Designing a minibinder against a DUF4177 protein

The starting design was an 87-residue helical minibinder that lay against the strands of a DUF4177 domain-containing protein from Nitrospirota. Structures and binding effects here all came from computation, not experiment.

Target sequence: MCALGLLLVTGLPFAAKAQEPKRFQYKIVEVLPDTQNMQTKLNEFGANGWELVAVPMGNMTEPRLIFKK

Starting binder: SISLRDVVNIANDAGINVETDDDDTSDDAVVTGLTLVLIVLKDMDFSKKMRRRIKRRLRRLRPYISESNKSALDLYNRIIKLLEAAQ

Here is the predicted structure of the unmutated complex.
Amino acid sequence: MCALGLLLVTGLPFAAKAQEPKRFQYKIVEVLPDTQNMQTKLNEFGANGWELVAVPMGNMTEPRLIFKK
Amino acid sequence: SISLRDVVNIANDAGINVETDDDDTSDDAVVTGLTLVLIVLKDMDFSKKMRRRIKRRLRRLRPYISESNKSALDLYNRIIKLLEAAQ
Repeated sequence: MCALGLLLVTGLPFAAKAQEPKRFQYKIVEVLPDTQNMQTKLNEFGANGWELVAVPMGNMTEPRLIFKK
Repeated sequence: SISLRDVVNIANDAGINVETDDDDTSDDAVVTGLTLVLIVLKDMDFSKKMRRRIKRRLRRLRPYISESNKSALDLYNRIIKLLEAAQ
């Protein structure tokens, strides 16, 4: 019985040739003008690694959040 | 009129991944889209050719920005100035 170190490249994709230009993700999220709803969205997205980068404020009818990851 | 998606597509056409399901054409939607474009231009270093393309596409949207939408007009002008100052 042979325990070979057969680790090879099975779990490691060679992405060097697939390295792309900087790949940023942005997400625009419509929120309700409700303090608890907005706070919940901020907490949820923050916990998932999203950074809030803007709250565009034309008026308060349909607030939106812009996230970057 | 132009929608949030129309403005966001300037960034998507430049290779930025922006996710939105929103086709809203309100004044706030236009402000949101232009805010995103400004952020993207500050975050990334685009080639001279790409900056000229972004500026051209943005200029094509200018007639559809309502003159009463002062926030959007201000953002538009700031974006154009940023593109011209960066060469």

A binder loop ran along a target strand, with N17 and E19 making backbone hydrogen bonds to the target's Y26 and, from E19, to I28. The binder's second helix laid T32, T35, L36, I39 and V40 over a largely nonpolar patch formed by the target's Y26, I28, V53, P56 and I66. Binder acids E19, D22, D24 and D43 made salt bridges to the target's K27, R64 and K68. Each step applied replacements to the baseline, the best design up to then.

If tested, L4->E/V18->I/I39->V should come out behind the baseline. Binder E4 gained a salt bridge to the target's R64, and I18 still touched its Y26. But V39, a carbon shorter than isoleucine, met Y26 instead of the target's V53 and I66, and binder T32 also lost I66. Thinner nonpolar coverage may have outweighed the new charge pair.

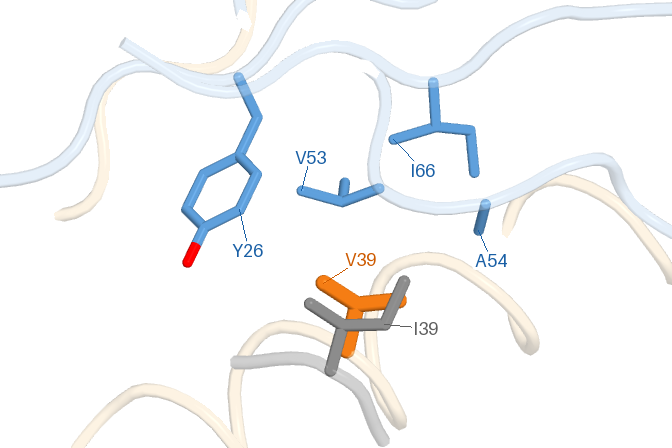
I39->V near target Y26, V53, A54 and I66, with the old side chain gray, the new one orange and target residues blue. Dashes in these pictures mark polar contacts in a single prediction; only those that persist from model to model count as bonds in the text.

Predicted binding by the N17->L/V18->W/D24->H variant trailed the baseline's. Binder W18 reached both Y26 and I28 on the target, and H24 traded a salt bridge for hydrogen bonds to the target's E30 and R64. Position 17, however, lost its backbone bond to Y26, suggesting that the strand pairing had loosened.

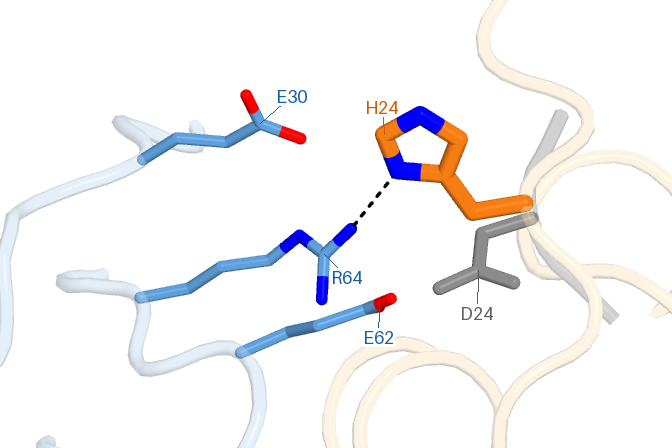
D24->H beside target E30, E62 and R64.

Next came D28->E/I39->K, which tended to worsen modelled binding. The longer E28 rested against the target's G58 and gave up aspartate's hydrogen bond to the N59 backbone. Binder K39 kept the target's V53 but lost I66, as did T32. A charged lysine was probably a poor fit for this greasy patch.

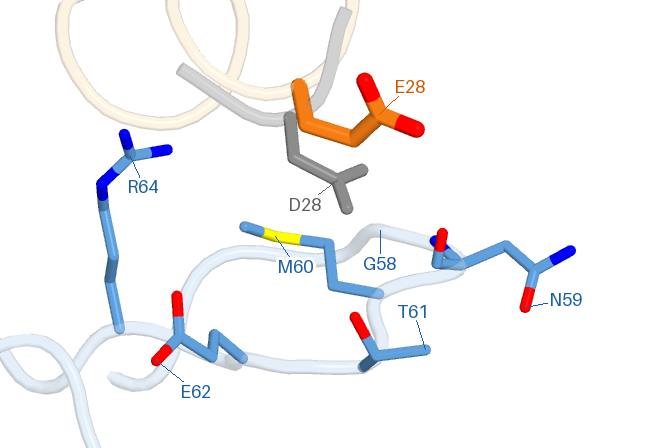
D28->E beside the target's G58 to E62 stretch and R64.

Following E19->W/L36->Q, the target was expected to be bound less well. Binder W19 kept the backbone bonds but could not form a salt bridge with the target's K27. Q36 touched the target's Y26, I28 and I66, yet put an amide among nonpolar groups, where losing its water is costly. Either replacement could have been responsible.

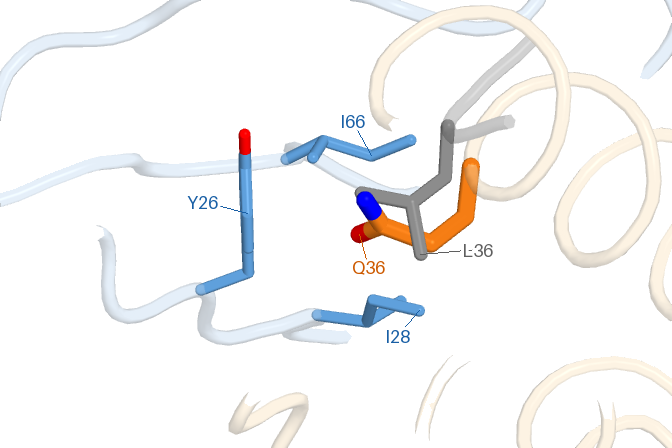
L36->Q among target Y26, I28 and I66.

In a test, N17->L/D28->S/T32->L should finish far behind the baseline. No reliable complex emerged, so there were no new contacts to inspect. Binder T32 had nestled among the target's I28, P56, R64 and I66, and leucine may have been too large there, though the other replacements also altered hydrogen-bonding residues.

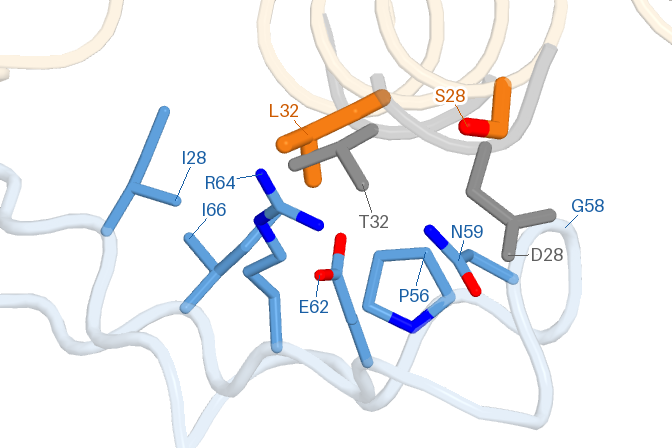
T32->L and D28->S with target I28, P56, N59, R64 and I66.

For L4->T/E19->A/V31->S, computed binding fell below the baseline's. Binder T4 only grazed the target's I28, and S31 lost valine's faint touch on P56. A19 preserved the backbone pairing but gave up both side-chain contact and the salt bridge with the target's K27. The smaller side chains seemed to leave less holding the proteins together.

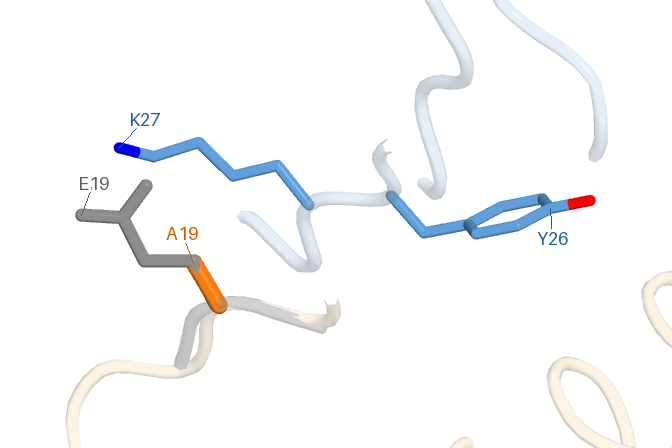
E19->A next to target Y26 and K27.

Then there was L4->D/N17->Q/L36->V, predicted to weaken binding. Binder Q17 kept its backbone bond and added contact with the target's Q25. Meanwhile D4 let go of the target's I28, and the shorter V36 touched I28 and I66 but no longer Y26. The loss of both leucines' nonpolar reach was a plausible cause.

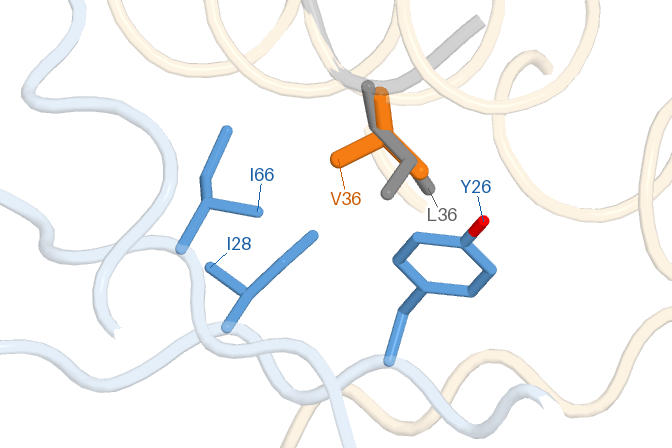
L36->V with target Y26, I28 and I66.

After I16->Q/T35->W, the target was predicted to be held about as well as before, and the baseline stayed. Binder Q16 merely brushed the target's R23, F24 and Y26, where isoleucine had sat against Y26. W35 kept the target's P56 but lost I66, while binder L36 gained I28. These positions appeared tolerant, unless opposing effects cancelled.

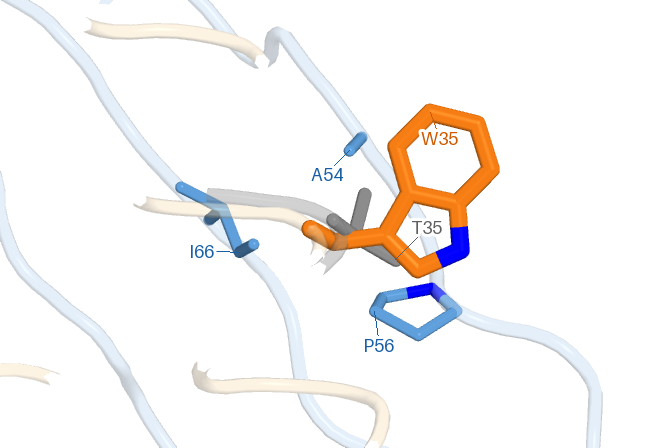
T35->W near target A54, P56 and I66.

Put to the test, L4->F/T20->V should land well behind the baseline. The variant had no dependable placement on the target. Both original binder residues had been next to the target's I28, T20 only lightly. The aromatic ring might have crowded that spot, or threonine's hydroxyl might have mattered, but the contacts could not settle it.

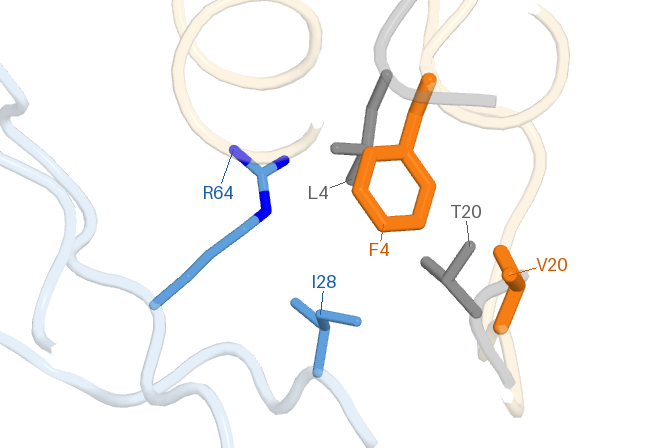
L4->F and T20->V with target I28 and R64.

With E19->Y/A29->L/D43->N, modelled binding lagged the baseline's. Binder Y19 lost the salt bridge to the target's K27. N43 touched the target's F24 but lost its bonds to Y26 and K68. L29 leaned on the target's R64, while binder D24's bridge to that arginine vanished and T32 and I39 lost I66. So much lost charge pairing and packing likely hurt.

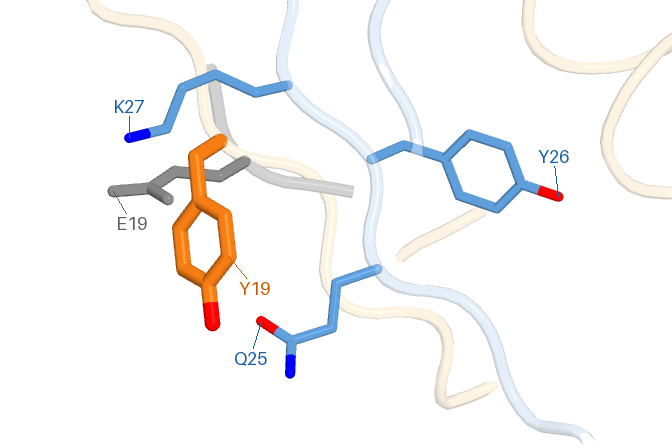
E19->Y alongside target Q25, Y26 and K27.

The pair L4->V/E19->D tended to lower predicted binding. Binder D19 still formed the salt bridge to the target's K27, but no longer lay against that side chain or bonded to the I28 backbone. V4 hardly reached the target's I28. Keeping the chemistry while shortening both side chains was apparently not enough.

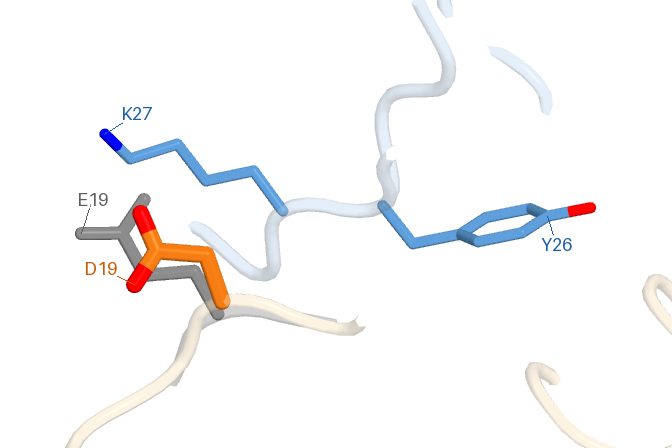
E19->D next to target Y26 and K27.

Following V18->D/I39->L/D43->H, the target was expected to be bound far more weakly. No trustworthy arrangement was found. The replacements put a charge where binder V18 had touched the target's Y26, reshaped the side chain facing its V53 and I66, and removed the acid paired with its K68. Any of these could have contributed.

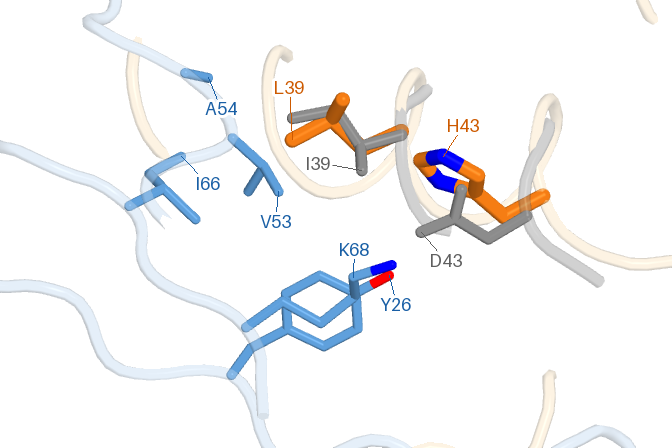
I39->L and D43->H with target Y26, V53, A54, I66 and K68.

If tested, D24->S/N77->D should come out ahead, and this variant became the baseline. Binder D24 had paired with the target's R64 but also sat close to its negatively charged E62. Serine hydrogen-bonded to E62 instead, plausibly turning repulsion into attraction. Binder D28 gained contact with the target's M60 backbone and E62, and S71 bonded to its M57 backbone. D77 made no lasting contact, though an indirect contribution remained possible.

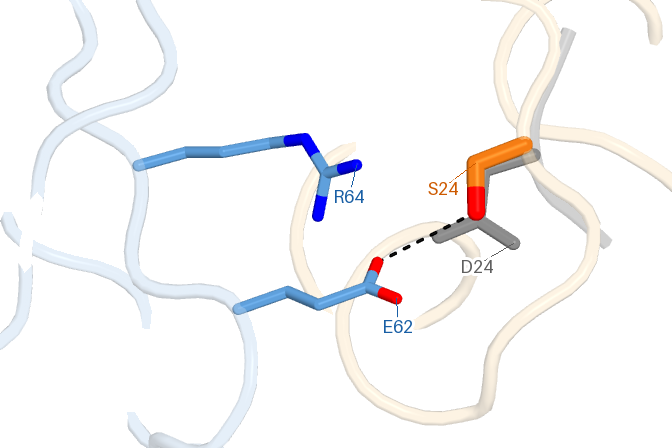
D24->S between target E62 and R64.

Computed binding by V18->I/D28->S/I39->Y fell far short of the new baseline's. Binder S28 bonded to the target's R64 but lost aspartate's hydrogen bonds along the N59 to E62 loop. Y39 touched the target's V53 and A54 but not I66. I18 scarcely met the target's Y26, and binder E19 lost its backbone bond to I28. The interface seemed to have loosened at loop and helix alike.

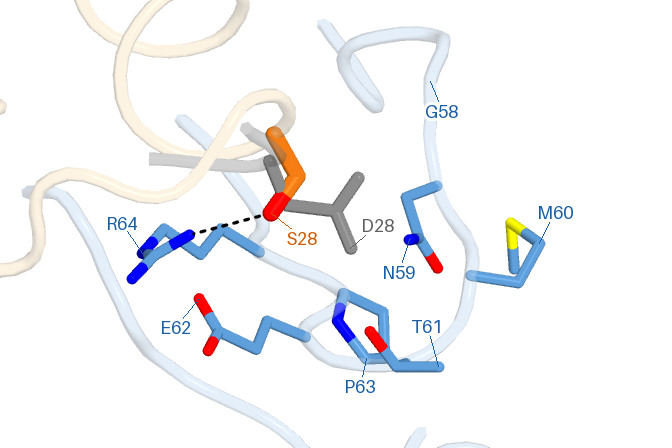
D28->S beside the target's G58 to R64 stretch.

Another step tried G15->R/E19->Y/S24->N, which sharply worsened predicted binding. Binder R15 found no stable partner. Y19 lay against the target's Q25 and K27 without the salt bridge, and N24 lost serine's hydrogen bond to the target's E62. Removing glycine may also have strained the loop leading into the strand pairing.

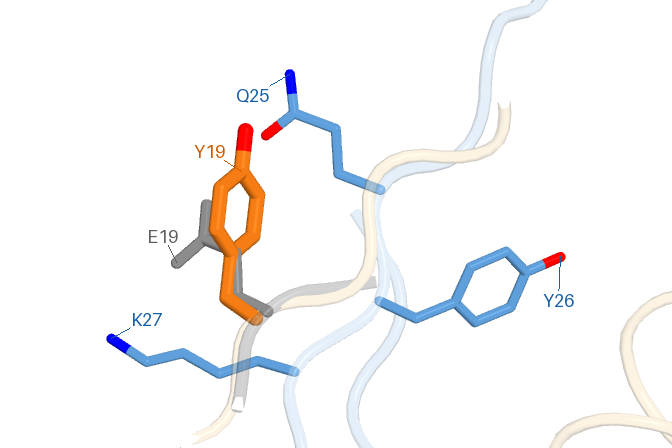
E19->Y with target Q25, Y26 and K27.

Following V7->H/N17->P/D28->A, the target was predicted to be bound better, and all three replacements joined the baseline. Binder H7 made no steady contact. P17 kept the contact with the target's Q25 and the backbone bond to Y26, which proline can accept through its carbonyl, and its ring may have stiffened the loop. A28 sat against the target's G58 and E62, perhaps helping by removing an acid near E62, and binder L36 gained the target's I28. Yet the hydrogen bonds from binder positions 24, 28 and 71 disappeared, so the contacts only partly explained the gain.

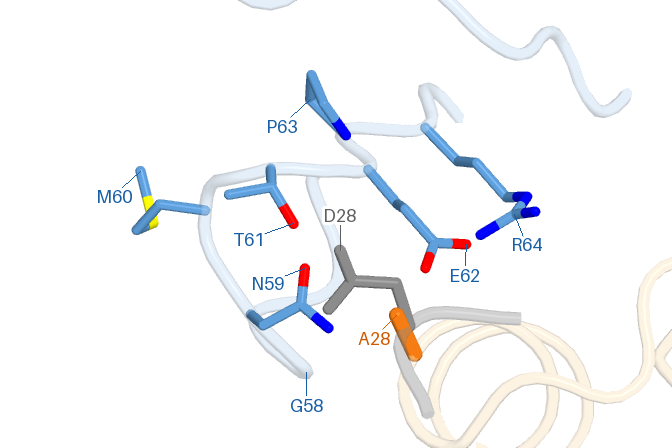
D28->A beside the target's G58 to R64 stretch.

In a test, D43->L/M44->E/S71->N should trail that baseline by a wide margin. The complex could not be placed with confidence. Leucine could not reproduce binder D43's hydrogen bond to the target's Y26 or its salt bridge to K68. Since M44 and S71 had only skimmed the target, position 43 was the likeliest cause, though it was never changed alone.

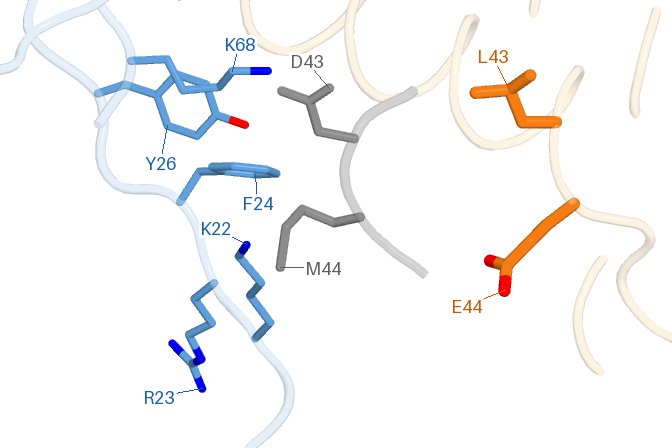
D43->L and M44->E, laid onto the earlier design's pose, with target K22, R23, F24, Y26 and K68.

The best design overall carried V7->H/N17->P/D24->S/D28->A/N77->D. Its modelled interface was confident, and its predicted binding was far better than the start's.

Final binder: SISLRDHVNIANDAGIPVETDDDSTSDAAVVTGLTLVLIVLKDMDFSKKMRRRIKRRLRRLRPYISESNKSALDLYDRIIKLLEAAQ

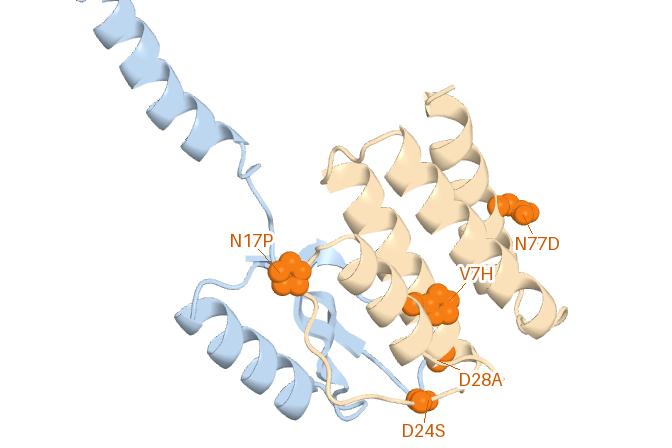
The final complex, with the target pale blue, the binder pale orange and side chains that differ from the start as orange spheres.

Because replacements always came in groups, the preferences at single positions are inferences. The predictions favored backbone pairing from binder positions 17 and 19 to the target's Y26 and I28, with proline accepted at 17. They favored nonpolar coverage of the target's Y26, I28, V53, P56 and I66 by binder L4, V18, L36, I39 and V40, with a compact threonine at 32. They also favored glutamate at binder 19 for the target's K27 and aspartate at 43 for its Y26 and K68, while D22 kept its bridge to R64.

Near the target's E62, the predictions leaned toward small, uncharged binder side chains, specifically serine at 24 and alanine at 28. Variants with serine at 28 fared poorly. The predictions argued against shrinking or charging the binder's nonpolar contacts, against adding bulk at 4, 32 or 39, and against giving up the acids at 19 and 43.